The target is a winged helix-turn-helix domain-containing protein from Streptomyces.

Target sequence: MQETVRRPGRPRDPRVIARDETIYQLIADGRRTRSELAACTGLDRTAVQLSCQRLHRAGRIRQCLVNGSVSWSVADGTPCP

Starting antibody Fv, with heavy (HC) and light (LC) chains each numbered sequentially: VH: QVQLVQSGAEVKKPGSSVKVSCKASGGSITDFATSWVRQAPGQGLEWMGWIVILLGYTNYAQKFQGRVIITADESSNTAYMELNSLKSEDTAVYYCAKQDLPLLRSSSRKSINGLDIWGQGTMVTVSS VL: DIVLTQTPLSLPVSLGDQASISCRSSQSVNLSDGLNPLHWYLQKPGQSPKLLIYKISNRLSGVPDRFSGSGSGTDFTLKISRVEAEDLGVYFCSQIDSNNKITFGAGTKLELK

Computed backbone of the complex, before any changes:
Amino acid sequence: MQETVRRPGRPRDPRVIARDETIYQLIADGRRTRSELAACTGLDRTAVQLSCQRLHRAGRIRQCLVNGSVSWSVADGTPCP
Amino acid sequence: QVQLVQSGAEVKKPGSSVKVSCKASGGSITDFATSWVRQAPGQGLEWMGWIVILLGYTNYAQKFQGRVIITADESSNTAYMELNSLKSEDTAVYYCAKQDLPLLRSSSRKSINGLDIWGQGTMVTVSS
Amino acid sequence: DIVLTQTPLSLPVSLGDQASISCRSSQSVNLSDGLNPLHWYLQKPGQSPKLLIYKISNRLSGVPDRFSGSGSGTDFTLKISRVEAEDLGVYFCSQIDSNNKITFGAGTKLELK
Repeated sequence: MQETVRRPGRPRDPRVIARDETIYQLIADGRRTRSELAACTGLDRTAVQLSCQRLHRAGRIRQCLVNGSVSWSVADGTPCP
Repeated sequence: QVQLVQSGAEVKKPGSSVKVSCKASGGSITDFATSWVRQAPGQGLEWMGWIVILLGYTNYAQKFQGRVIITADESSNTAYMELNSLKSEDTAVYYCAKQDLPLLRSSSRKSINGLDIWGQGTMVTVSS
Repeated sequence: DIVLTQTPLSLPVSLGDQASISCRSSQSVNLSDGLNPLHWYLQKPGQSPKLLIYKISNRLSGVPDRFSGSGSGTDFTLKISRVEAEDLGVYFCSQIDSNNKITFGAGTKLELK
């Protein structure tokens, strides 16, 4: 039986976890750019970028190139929009 | 309907601190962002910063960075603004205001993203 | 940071006049997508400011249709088709930048001649 539990260690700040989950859900709902995510959440662009980087490292979102520009989408195996 | 009621007027000496409260009713402070805006006598409006409690996030205007602390207490449904190292130029009416953000609504298209509900204001006078 | 320049700073009117208030932004931003919204507030004497127009042209519920907002690029206008006594006060434009910081214009005082 394989366990999928996250590694033990220092707990992440619950507010940063909530921030990242909010960003993920907005991306799943179709928000794709840093500017759109900032406008929806009130976060500054750096805070949005850090959330996206954490989600990306966790394999939950991916970068898509749209007209040479980076946008975000859920990492679910579907083609980039 | 959300209402915001602020603490009473204060007279302060230079170098001291003030902490103004903003109690919400008719809704939870976790459901919106709370901005703080001040207005010196005869002057315009100056945004100081805000708190988005759900995300654990504060954002401050550069002018106030290092002197202002914006916090909230969910159990009392109250936001706070503390301004330190007061000077006579800090004499102003201080307002709290609700900001309707897209993430805090069921439909982002209906979001105003503006200061749609304001407290009554708190006069803070800084004099020697 | 965005700088908003309002003109005029004082606008004397007679009741029934049309009034026009300008707000110019220091940066041209794509405001049609709603990401950097431009709003208008009215502050009556002795009162807190109140939101009137959001996202350039949308009237808040309860705002009379004699108020209209327009503009694009860097130039924005608030018009009042027939000024009433309840419209007197100071009008502020505001804009939210890409880091969600809010800037206000200096205000335009609408007052009787």

All structures and outcomes here are computed from models of the binding interface, not measured.

## Step 1: HC I53L + L55N

HC I53L + L55N gives a large predicted loss against the starting design. In CDR-H2, HC I53 only grazes target R15, while HC L55 packs against target R19, T22 and L43 and hydrogen-bonds to R19 through its backbone. The variant has no reliable pose. A polar asparagine may suit that packing site poorly, but this step cannot separate the two mutations. The starting design remains the current lead.

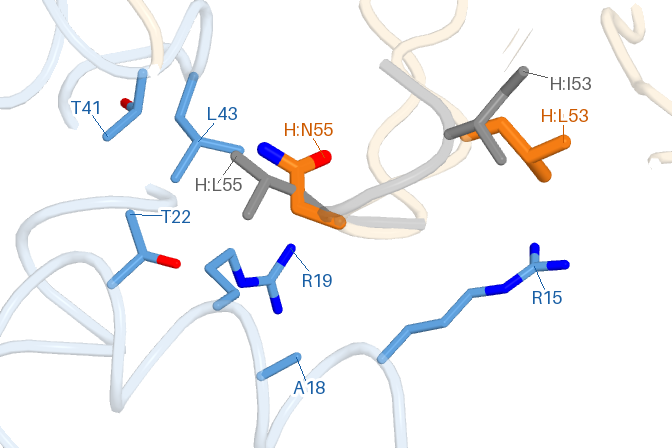
HC I53L + L55N near target R15, R19, T22 and L43, with old side chains gray, new ones orange and target residues blue. Throughout, dashed lines are the polar contacts of just the one model drawn; the discussion ignores those that don't recur across predictions.

## Step 2: LC N100Y

LC N100Y scores far below the current lead and is dropped. LC N100, in CDR-L3, hydrogen-bonds to the backbone of target A38, G42 and L43, where a helix runs into a loop. With tyrosine, the model finds no convincing placement for the antibody. The ring is probably too bulky for a spot where a small amide reaches the target's main chain.

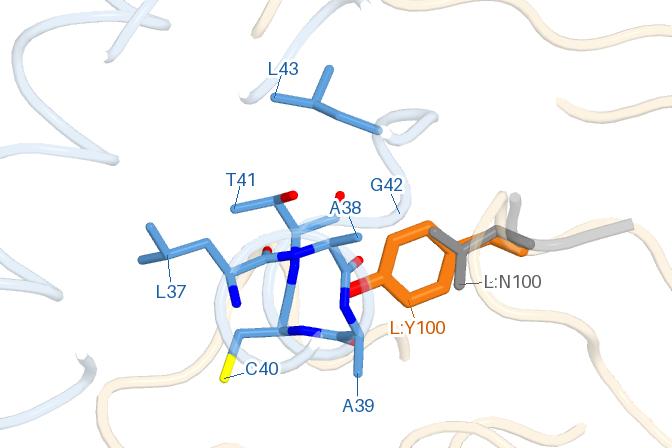
LC N100Y laid onto the earlier design's pose, beside target A38, G42 and L43.

## Step 3: HC P102L

HC P102L is predicted to bind worse, so proline stays. HC P102 rests against target C40 from CDR-H3, and the leucine variant leaves the binding pose uncertain. A longer, branched hydrophobic side chain may fit poorly here, though there are no new contacts to confirm this.

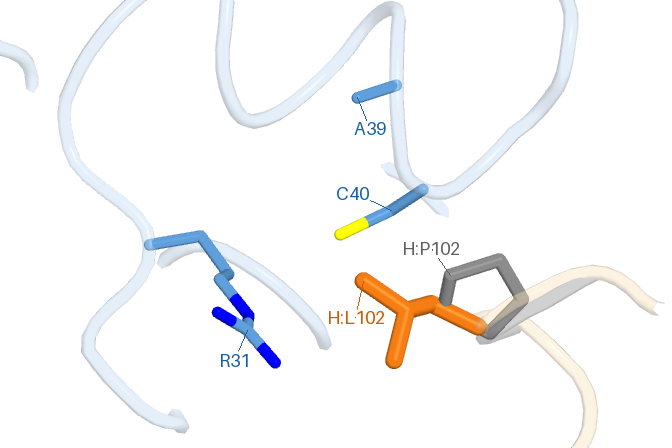
HC P102L with target R31, A39 and C40.

## Step 4: HC W50N + Y57D

With HC W50N + Y57D, the antibody is expected to be a much weaker binder, and the current lead is unchanged. Both positions are in CDR-H2. HC W50 lies against target G42, while HC Y57 packs on target L43 and hydrogen-bonds to D44, including its backbone. No dependable pose remains. The pair removes aromatic surface and may put a negative charge near target D44, but neither mutation can be singled out.

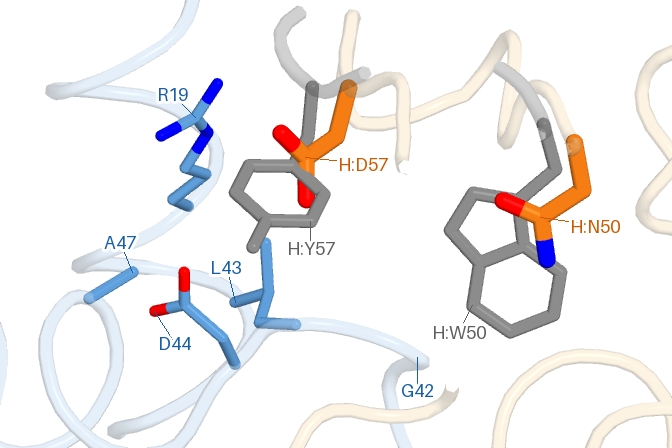
HC W50N + Y57D with target G42, L43 and D44.

## Step 5: LC N99D

LC N99D brings a predicted gain and becomes the current lead. The CDR-L3 asparagine packs against target D44 and R45 and hydrogen-bonds to the R45 backbone. Aspartate keeps that bond and the D44 contact, and trades packing on R45 for a salt bridge. The two side chains are nearly the same shape, so the added charge is the likely source of the gain.

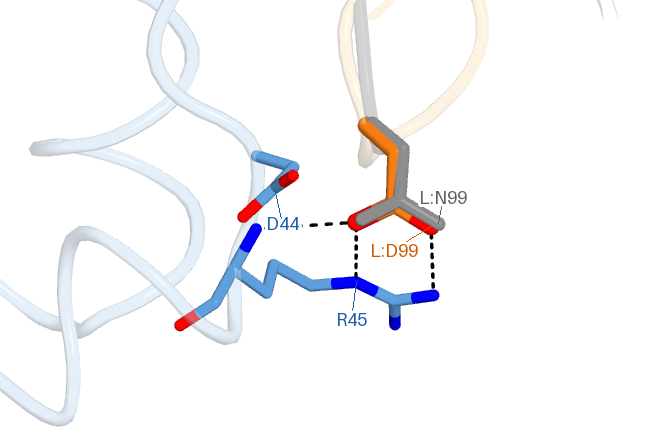
LC N99D beside target D44 and R45.

## Step 6: LC N100S

LC N100S scores level with the current lead and is not kept. Serine still packs on target G42 and hydrogen-bonds to the backbone of A38 and L43. It loses the bond to the G42 backbone, but HC W50 picks one up, and HC Y57 gains packing on target A47. Together with step 2, this suggests a site suited to small polar side chains.

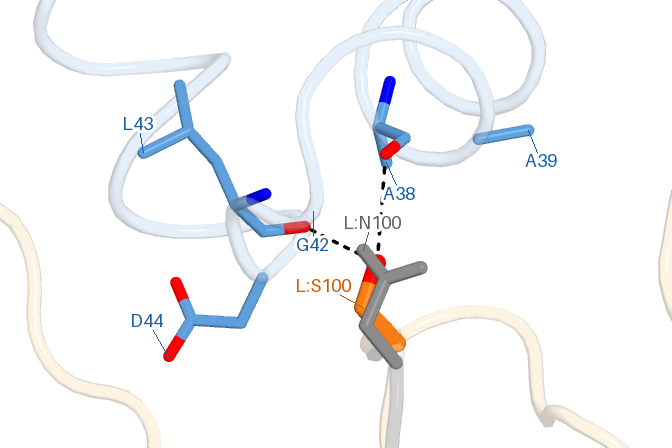
LC N100S with target A38, G42 and L43.

## Step 7: HC L103F

HC L103F is predicted to bind better and is carried forward with LC N99D. The CDR-H3 leucine packs against target C40 and T41 and forms a backbone-to-backbone hydrogen bond with C40. Phenylalanine preserves these contacts and also reaches target T22 and L26. The larger ring appears to cover this mostly nonpolar patch between helices more fully, even though HC L55 gives up its packing on target T22 and T41.

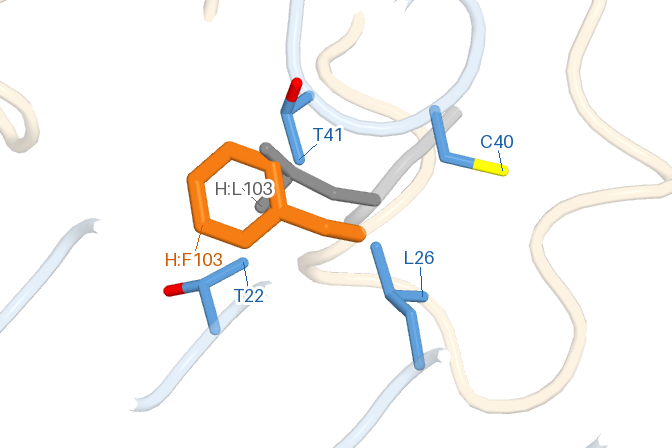
HC L103F among target T22, L26, C40 and T41.

## Step 8: HC R109M + LC D99T

A large predicted loss follows HC R109M + LC D99T, and the pair is discarded. HC R109, in CDR-H3, has no persistent contact with the target, whereas LC D99 holds the salt bridge to target R45. The variant cannot be placed reliably. Threonine cannot form that bridge, which may contribute, but the HC mutation could also disturb its own loop.

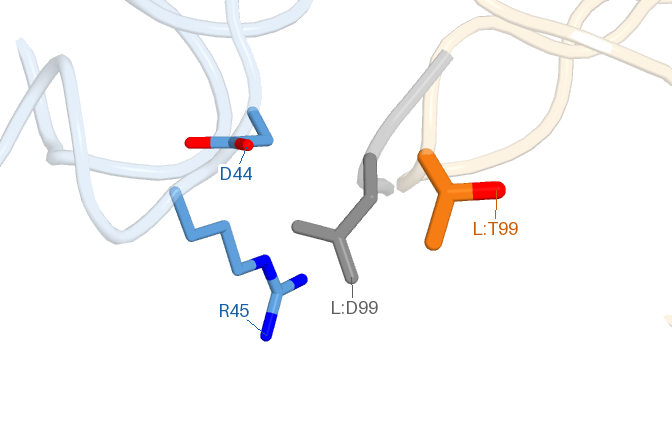
LC D99T beside target D44 and R45.

## Step 9: LC S32P

LC S32P makes no appreciable predicted difference, so the current lead stands. Neither serine nor proline at this CDR-L1 position stays in contact with the target. The neighboring LC D33 now sits close to target E36, a pairing of like charges that carries no clear net cost.

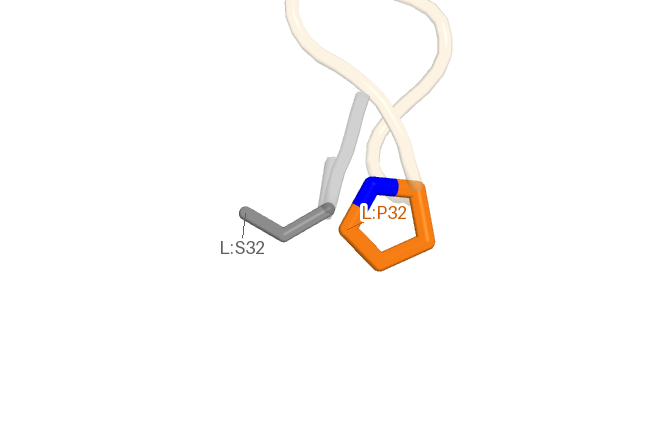
LC S32P, with no target residue close enough to be drawn.

## Step 10: HC Y57F + LC D99K

HC Y57F + LC D99K is predicted to bind far worse and is set aside. Before the mutations, HC Y57 packs along target G42, L43 and D44 and hydrogen-bonds to D44, while LC D99 pairs with target R45. Afterward there is no trustworthy pose. Phenylalanine lacks tyrosine's hydrogen-bonding hydroxyl, and lysine would face the arginine with a like charge. Either or both could be responsible.

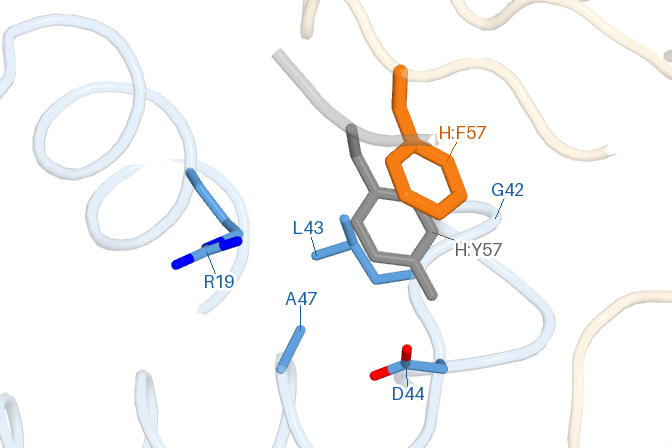
HC Y57F with target G42, L43 and D44.

## Step 11: LC D99N

The reversion LC D99N scores below the current lead, so aspartate is retained. Asparagine keeps the packing on target D44 and R45 and the bond to the R45 backbone, but the salt bridge disappears, as does the packing of LC S98 on R45. This mirrors step 5 and strengthens the case for a negative charge here.

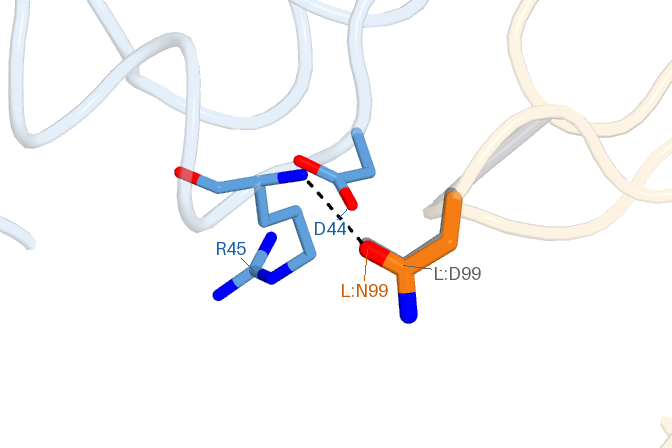
LC D99N beside target D44 and R45.

## Step 12: HC L54K + N113T

HC L54K + N113T is expected to be a stronger binder, and both mutations join the current lead. At HC position 54, in CDR-H2, lysine only brushes target R15 and A18, just as leucine does. At HC position 113, in CDR-H3, neither residue has a lasting target contact. The contacts do not explain the gain, and it cannot be assigned to either mutation.

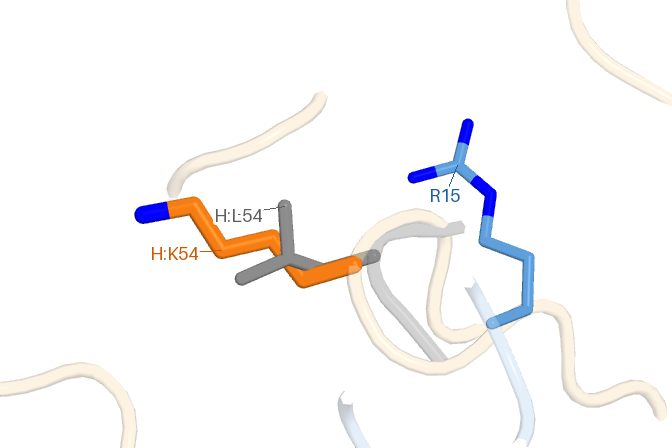
HC L54K near target R15.

## Step 13: LC I96R

With LC I96R, predicted binding is essentially unchanged, and the mutation is not adopted. The CDR-L3 isoleucine makes no regular target contact, and arginine just skims target A39. LC L35 gains packing on A39, while the framework residue HC E74 loses its salt bridge to target R15. These changes may offset each other, or may both matter little.

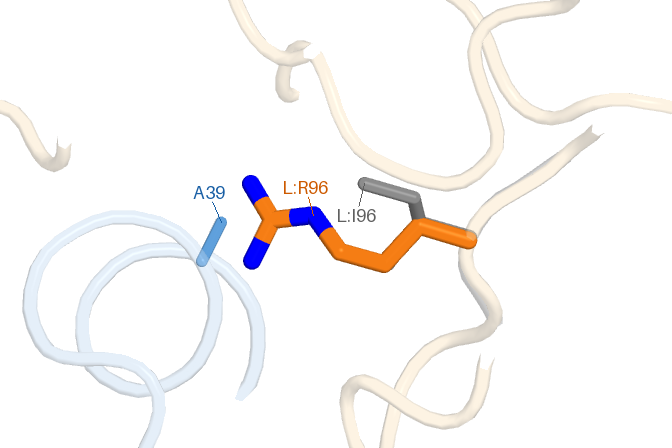
LC I96R near target A39.

## Step 14: LC N100R

LC N100R produces a large predicted loss, leaving the current lead in place. Asparagine's hydrogen bonds to the backbone of target A38, G42 and L43 give way to a complex with no well-defined pose. Arginine is a good hydrogen-bond donor, so donating alone seems insufficient. With serine tolerated and tyrosine also heavily penalized, limited room is the simplest explanation.

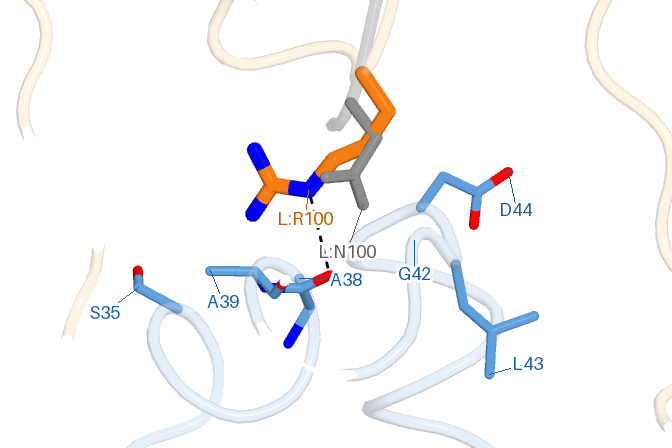
LC N100R with target A38, G42 and L43.

## Step 15: HC Y57H

HC Y57H is expected to be a much weaker binder, so tyrosine stays. Histidine still packs on target L43 and hydrogen-bonds to D44, but it loses the packing on G42 and D44 and the bond to the D44 backbone. The HC E74 salt bridge to target R15 also goes. The smaller ring probably cannot both cover the target loop and reach its backbone as tyrosine does.

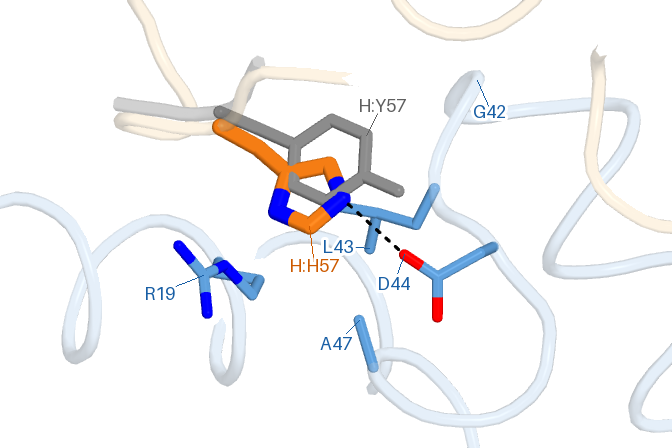
HC Y57H with target G42, L43 and D44.

## Step 16: HC I53L

On its own, HC I53L scores about even with the current lead and is not taken up. The backbone of HC I53 hydrogen-bonds to target R15 in this design, whereas leucine makes only glancing contact, and HC E74 again loses its salt bridge. The R15 contacts therefore seem dispensable. The result also points toward HC L55N as the main problem in step 1, although the background has changed since then.

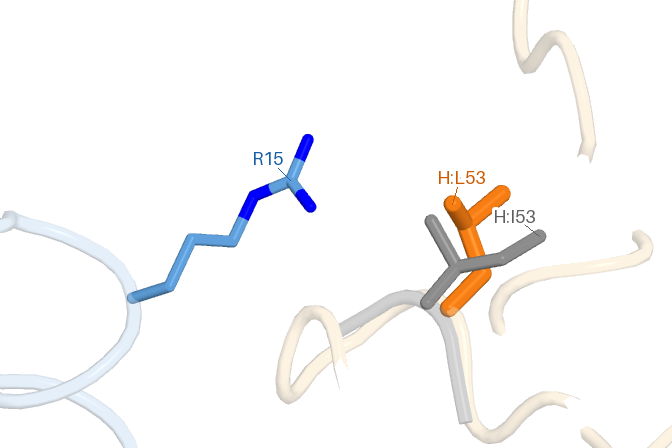
HC I53L near target R15.

## Step 17: HC S107G

HC S107G yields neither a predicted gain nor a loss, and serine is kept. This CDR-H3 position has no sustained target contact with either residue. Any flexibility that glycine adds to the loop appears to have little effect on the interface.

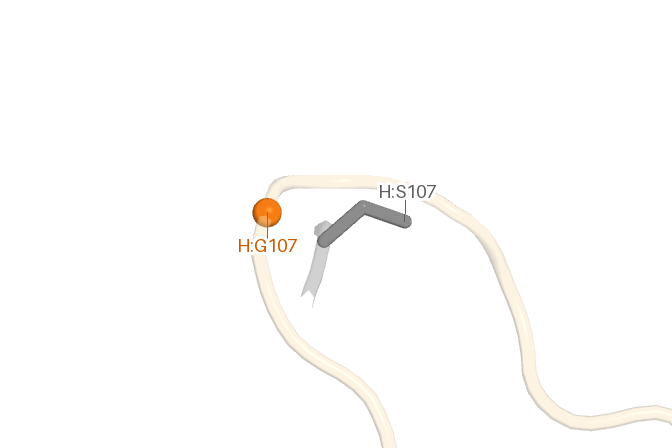
HC S107G, with no target residue close enough to be drawn.

## Step 18: HC P102D

HC P102D is predicted to bind about as well as the current lead, which is retained. Aspartate packs against target C40 just as proline does. The proline ring thus appears unnecessary, and the loss in step 3 more likely reflects leucine's bulk or hydrophobicity than a need for rigidity.

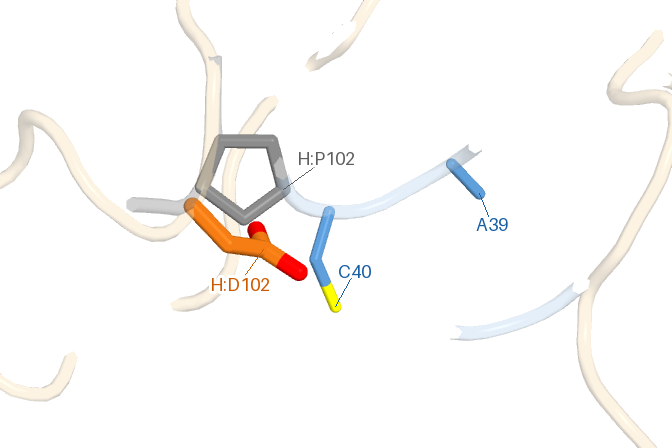
HC P102D with target A39 and C40.

## Final design

The best design is the current lead from step 12, carrying HC L54K + L103F + N113T and LC N99D. It scores far above the starting design, and its predicted interface is of moderate confidence.

Final sequence: VH: QVQLVQSGAEVKKPGSSVKVSCKASGGSITDFATSWVRQAPGQGLEWMGWIVIKLGYTNYAQKFQGRVIITADESSNTAYMELNSLKSEDTAVYYCAKQDLPFLRSSSRKSITGLDIWGQGTMVTVSS VL: DIVLTQTPLSLPVSLGDQASISCRSSQSVNLSDGLNPLHWYLQKPGQSPKLLIYKISNRLSGVPDRFSGSGSGTDFTLKISRVEAEDLGVYFCSQIDSDNKITFGAGTKLELK

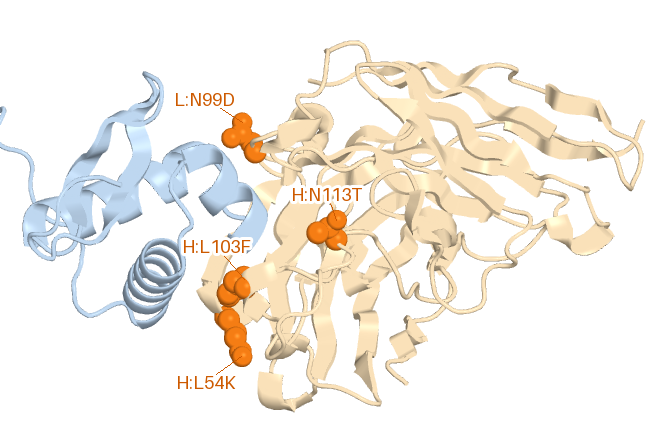
The whole final complex, with the target pale blue, the binder pale orange and side chains that differ from the start as orange spheres.

## What this target wants

The predictions favor a binder that grips the target's G42–D44 loop and the helices on either side. They prefer tyrosine at HC 57, where it covers the loop and hydrogen-bonds to target D44. LC 100 is best small and polar, either asparagine or serine, to reach the target backbone at A38 and L43. Aspartate at LC 99 pairs with target R45, and phenylalanine at HC 103 covers target T22, L26, C40 and T41. HC W50 and L55 add packing and look worth keeping, though neither is tested alone. HC K54 + T113 is favored as a pair, for reasons the contacts do not reveal.

The predictions argue against long or bulky side chains at LC 100, histidine at HC 57, removing the negative charge at LC 99, and leucine at HC 102, where proline or aspartate serves. The substitutions tried singly at HC 53, HC 107, LC 32 and LC 96 make little predicted difference, and the contacts with target R15 appear optional.